Researcher: The target is an archaeal GxxExxY protein, or possibly one domain of it: MWYSFDEIQEKIETVLNQFLTNENELLMIDSNELTISSKFSAYLALEFPEWDVDCEYIRDMTEVKRLKKDGTNVRIIPDIVIHHRLSNDNLMVIEVKKSPPYFLPDQEVKDDLVRLQKMTSDEKYNYHFGLFVLFYIKEKSGKSPILKFFQNSKVF

The starting design is a 94-residue minibinder: SQAVKNVEKVLRKLLELKEEYGPGVKLLFVPQLSEEDPSDWVFAYDEDGENIDIYELPKADGLLEILKKVAKKLGLVVVENEKGIFVVFPEFAN

Predicted starting complex, target first:
Amino acid sequence: MWYSFDEIQEKIETVLNQFLTNENELLMIDSNELTISSKFSAYLALEFPEWDVDCEYIRDMTEVKRLKKDGTNVRIIPDIVIHHRLSNDNLMVIEVKKSPPYFLPDQEVKDDLVRLQKMTSDEKYNYHFGLFVLFYIKEKSGKSPILKFFQNSKVF
Amino acid sequence: SQAVKNVEKVLRKLLELKEEYGPGVKLLFVPQLSEEDPSDWVFAYDEDGENIDIYELPKADGLLEILKKVAKKLGLVVVENEKGIFVVFPEFAN
């Protein structure tokens, strides 16, 4: 075990404070999620210098990661992973979302939560932690994001 | 039962949210997409429809009937439509 849950929470809070302080303009102008994720990952890399922080990473060397849904395979490409490439050292998987301006549930948010739960419990992936982060945009960009942490029960 | 306790715990979150966000807050219970998940997800929204929190609810048989029972007990209203199952304060049931 590389970090306790408390240590991970403290590291993520540090990253979030730095990101929200320095990159608020991205949220104010409603940048697309890939832009937000890419910038967020840069701050993650500063806080996790011993780790590889990768965006849109395909894990299996010979096959695209898949999640079975309604009898069909769906590609799994997590927004951000923190790991050691070419190893089984899978520290954290992160999904990033913008808060939509409407009250309908975003199916992608539910899919992100399901994916995080599976990636932190399935022995094939075996990430120690998962994080769902939902950033607020425009005039609400100063609000603290919604965070949901996942902890791999097989490790802890 | 444990399912009733679990639902009550989540519905009481809505009572707490009212203090910060006003009585226009609502919970959305989204139907399960995967049988493999041990939990349902509950989305909390403010009056403007912005997501303000997300809760986990262990899956239970007969969830809708349990929701109606517990909501009535807490003075809340269940609104069922094609988007899912909402729980709201009575003045926002339309």

Where do they meet?

Modeller: The binder's strands and loops lie against a target helix carrying K110, L113 and Q117, strands carrying F132, I146 and K148, and nearby loops. Residues we number 99 or above are the target's; the rest are the binder's. All structures and outcomes here are computed predictions, untested by experiment.

Researcher: I54, in the binder's third strand, packs against L113, F132, I146 and K148, whose backbone region it also hydrogen-bonds through its own main chain. What does I54Q do to the interaction?

Modeller: It loosens the predicted interaction, and the mutant has no reliable pose. A polar amide probably suits this greasy patch poorly.

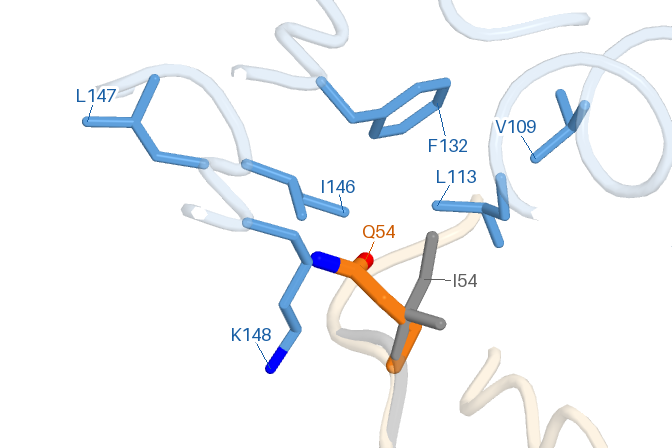
I54Q overlaid on the parent's pose near L113, F132 and I146, with the old side chain gray, the new one orange and target residues blue. Here and below, any dashes link polar atoms that lie close in one sampled model; only those that persist from model to model count as bonds in the text.

Researcher: If the binder carries I54D instead, does binding get stronger?

Modeller: No, it is predicted to weaken, again with no trustworthy placement. Burying a charge among nonpolar side chains is likely costly.

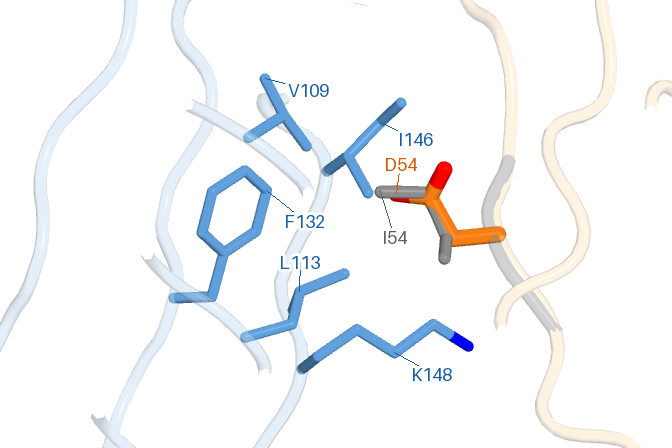
I54D overlaid on the parent's pose near L113, F132 and K148.

Researcher: Consider Y45M with N51S. Y45, in the second strand, rests on F103; loop residue N51 touches I146 and makes a backbone hydrogen bond to Y136. Do they raise, lower or preserve binding?

Modeller: They lower predicted binding and leave the pose uncertain. Both side chains shrink, but neither change can be blamed alone.

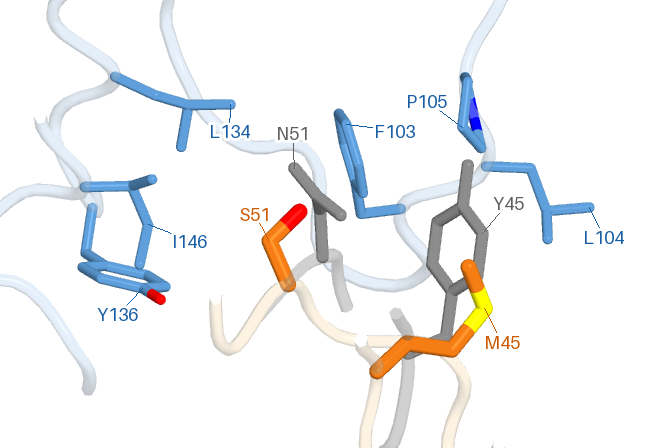
Y45M and N51S with F103, Y136 and I146.

Researcher: Back at the L113 and F132 patch, true or false: I54V outperforms the parent sequence.

Modeller: False, it is predicted to underperform, with no dependable pose. Valine is nonpolar but one carbon smaller, perhaps too short to fill the space.

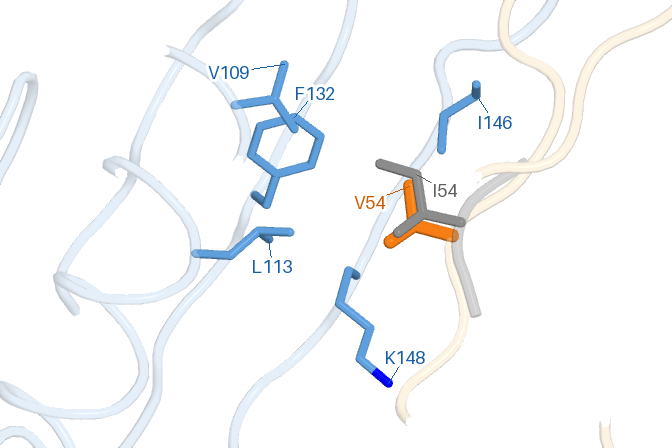
I54V with L113, F132 and I146.

Researcher: In the third strand, D53 forms a salt bridge with K148 and E56 grazes Q117. Indicate how D53E with E56G affects binding.

Modeller: The pair lowers it in the prediction, and the docking becomes unreliable. A longer acid could misplace the bridge, or glycine could loosen the strand.

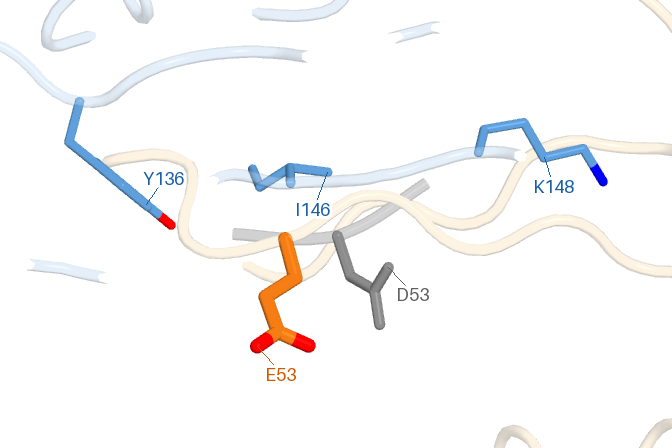
D53E with Y136, I146 and K148.

Researcher: I54 also touches K148. What does I54E do to the interaction?

Modeller: It loosens the modelled interaction, with no convincing pose. Despite the nearby lysine, this position seems to need nonpolar bulk.

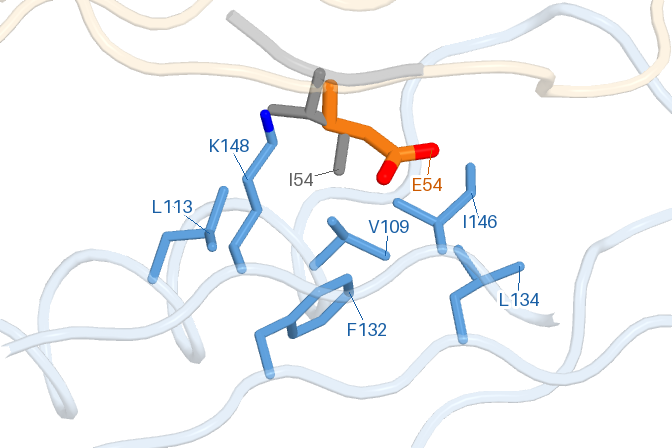
I54E overlaid on the parent's pose near L113, F132 and K148.

Researcher: Q32, in the first strand, has no steady target contact. Does Q32V strengthen binding?

Modeller: No, predicted binding weakens and the pose is uncertain. The contacts don't explain why. The parent sequence is still the starting design.

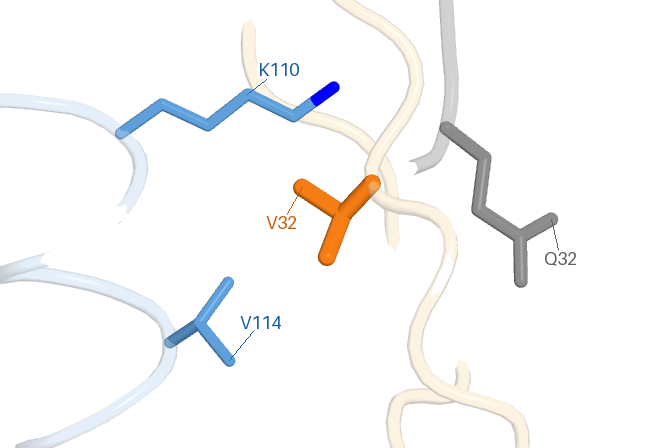
Q32V overlaid on the parent's pose near K110 and V114.

Researcher: Consider N51I alone, at the loop residue touching I146 and Y136. Does it raise, lower or preserve binding?

Modeller: It raises predicted binding greatly, and this mutant becomes the parent sequence. I51 keeps the backbone bond to Y136 and packs against P100, L134 and I146, although L33 loses its packing on K110, and F43 on L113. Isoleucine probably fills a nonpolar recess that asparagine serves poorly.

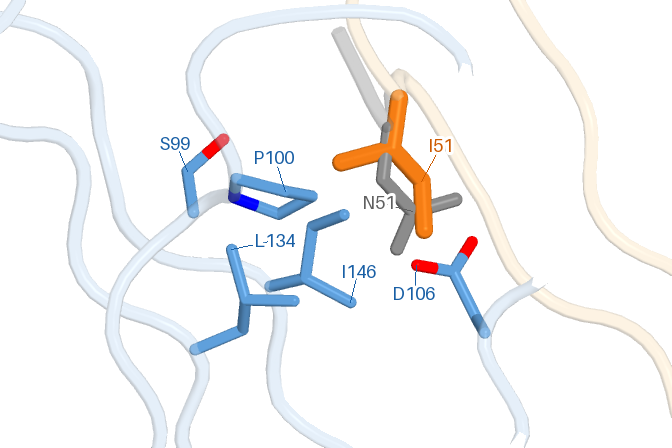
N51I with P100, L134 and I146.

Researcher: Q32 now brushes K110, while E56 hydrogen-bonds to Q117 and touches V155. True or false: Q32F with E56N outperforms the parent sequence.

Modeller: True, the prediction improves, and both are carried forward. F32 lies against Q107 and K110, with a backbone hydrogen bond to K110; N56 keeps only V155. The ring may cover helix surface that valine could not reach, but the two effects aren't separated.

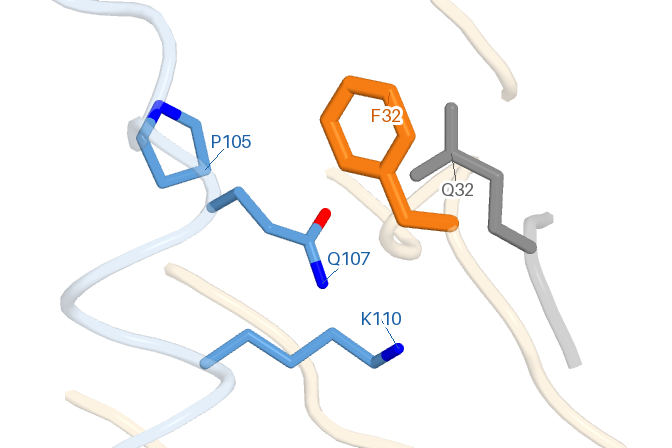
Q32F with P105, Q107 and K110.

Researcher: Loop residue E50 packs against Y136 and K140 and forms salt bridges with K140 and K143. Indicate how E50K affects binding.

Modeller: It lowers predicted binding. K50 has just a hydrogen bond to the P101 backbone. Reversing the charge removes both bridges and probably invites repulsion from those lysines.

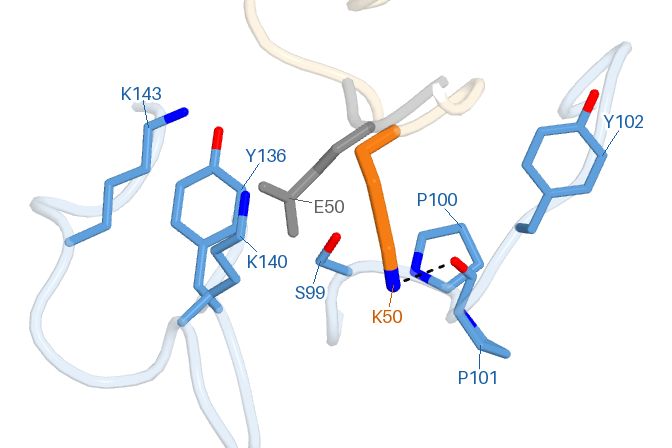
E50K with P101, Y136, K140 and K143.

Researcher: Loop residue L33 skims K110, and W41, in the second strand, packs against L113, F150 and V155. What do L33D and W41R together do?

Modeller: They loosen the predicted interaction severely. D33 has no steady contact and R41 retains only L113. D37 also leaves V114, and S39 loses its hydrogen bond to Q117. Losing the broad indole is the likelier cause, though it isn't isolated.

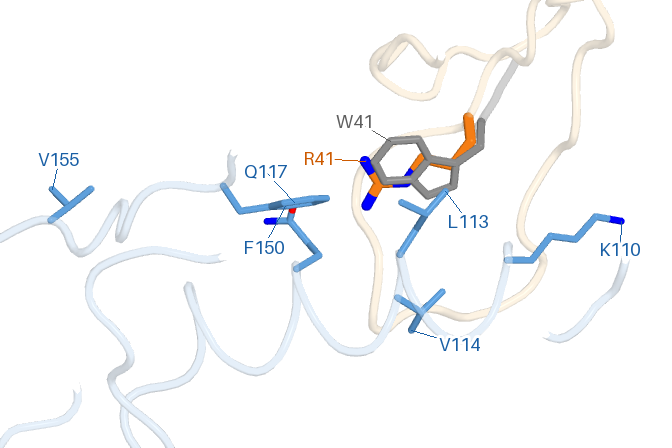
W41R with L113, F150 and V155.

Researcher: G49, in a loop, shares a backbone hydrogen bond with F103. I52, in the third strand, is only lightly in touch with Y136, K143 and I146. Does G49A with I52Y strengthen binding?

Modeller: No, it is predicted to weaken sharply. A49 loses that bond and just grazes P100 and P101, while Y52 adds no contact. E50 trades its K143 bridge for a hydrogen bond to S99, and F86 leaves F103. The loop may need glycine's flexibility, but tyrosine could share the blame.

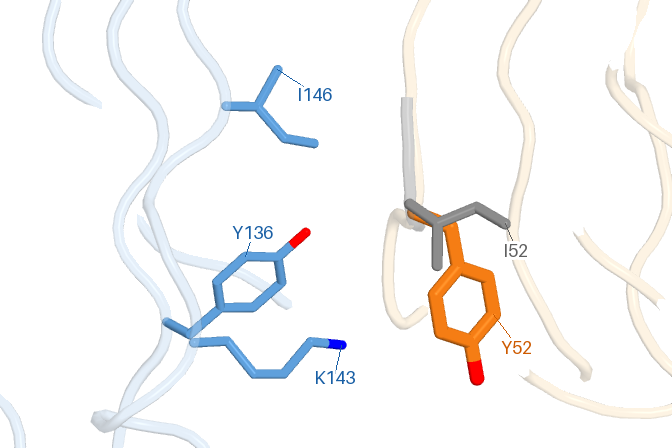
I52Y with Y136, K143 and I146.

Researcher: Consider I54L, where isoleucine now packs against L113, F132 and I146. Does it raise, lower or preserve binding?

Modeller: It roughly preserves predicted binding, so I54 stays. L54 keeps L113, F132 and the backbone bond to K148, and packs against K148 instead of I146; F86 loses F103. Matching size and greasiness probably suffice, although the other replacements were judged on the starting design.

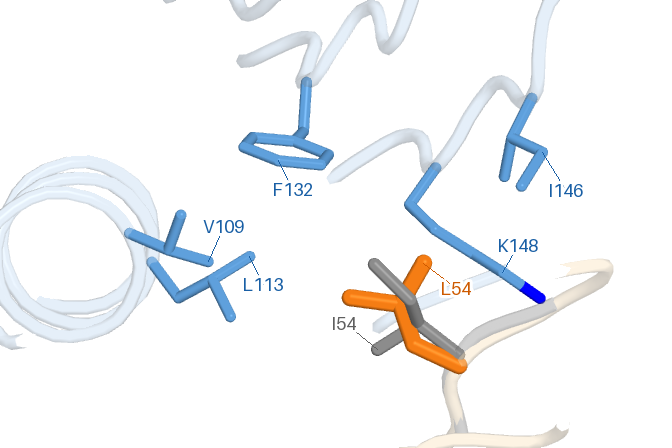
I54L with L113, F132, I146 and K148.

Researcher: P31, in the first strand, has no lasting target contact. True or false: P31V outperforms the parent sequence.

Modeller: True, it is predicted to bind better and is kept. V31 makes no steady contact either, but F32 and F43 gain D106, and W41 gains K110. Meanwhile L28 loses P105, Y45 loses F103, and E50 loses its K143 bridge. Valine suits strands better than proline and may let the sheet settle differently.

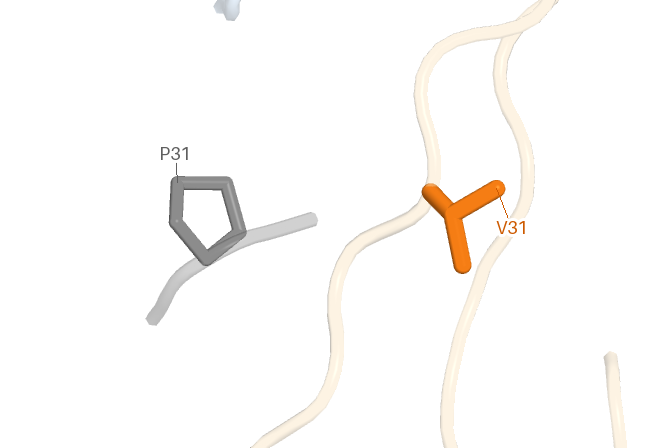
P31V with the old binder overlaid on the new pose and no target residue close enough to draw.

Researcher: Y45 now only grazes D106, and loop residue D46 forms a salt bridge with K140. Indicate how Y45W with D46S affects binding.

Modeller: The pair lowers predicted binding substantially. W45 rests on P105, S46 has no steady contact, and W41 loses Q117 and V155, though E50 regains K143. The missing D46 bridge and the bulkier ring are both plausible causes.

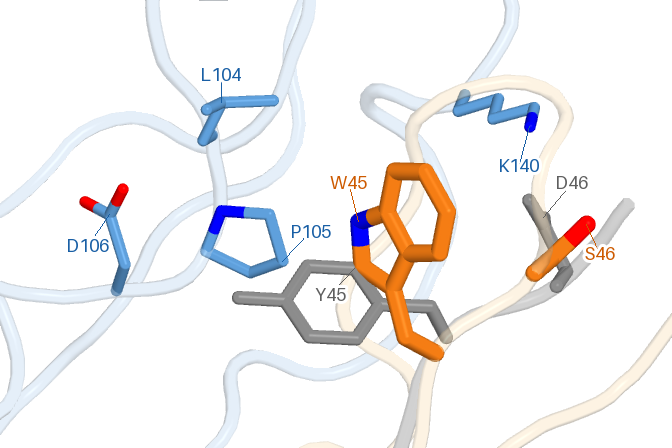
Y45W and D46S with P105, D106 and K140.

Researcher: F43, in the second strand, packs against D106, V109, K110 and L113, with Y45 still at the edge of D106. What do F43I and Y45K together do?

Modeller: They tighten the predicted interaction, and both are kept. I43 touches just D106 and V109, while K45 forms a salt bridge with D106. F32 gains Q107, W41 hydrogen-bonds to Q117, and I51 swaps I146 for V109. The new charge pair plausibly helps, but neither change appears alone.

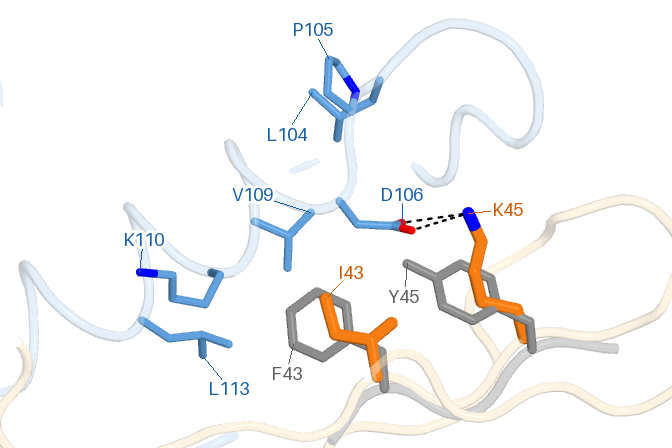
F43I and Y45K with D106, V109, K110 and L113.

Researcher: Which design is best overall?

Modeller: That one, carrying P31V, Q32F, F43I, Y45K, N51I and E56N. It is predicted to bind far better than the start, with a confidently modelled interface: SQAVKNVEKVLRKLLELKEEYGPGVKLLFVVFLSEEDPSDWVIAKDEDGEIIDIYNLPKADGLLEILKKVAKKLGLVVVENEKGIFVVFPEFAN

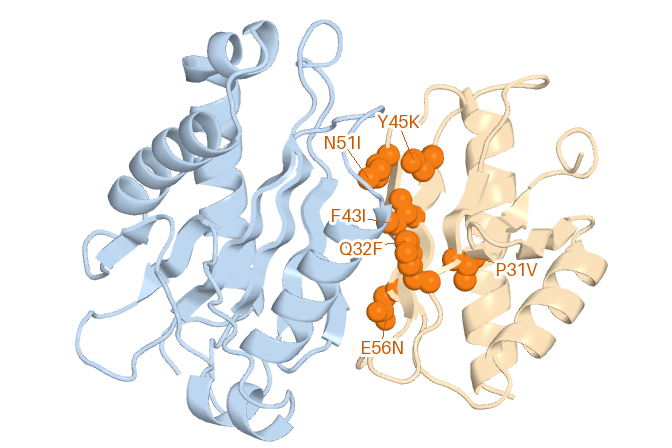
The final complex, with the target pale blue, the binder pale orange and side chains differing from the start as orange spheres.

Researcher: What does this target want from a binder?

Modeller: The predictions favor a nonpolar core: isoleucine at 51 against V109 and L134, isoleucine or leucine at 54 against L113 and F132, and tryptophan at 41 across L113, F150 and V155. Backbone bonds from 51 to Y136 and from 54 to K148 accompany that packing. F32 and I43 cover the helix, and valine beats proline at 31. Around the core, charges complement the target: D46 and E50 with K140, D53 with K148, D37 with K110, and K45 with D106.

They disfavor polar or smaller side chains at 54, lysine at 50 and valine at 32. Replacing W41, G49 or D46 also looks risky, though that evidence comes only from paired changes.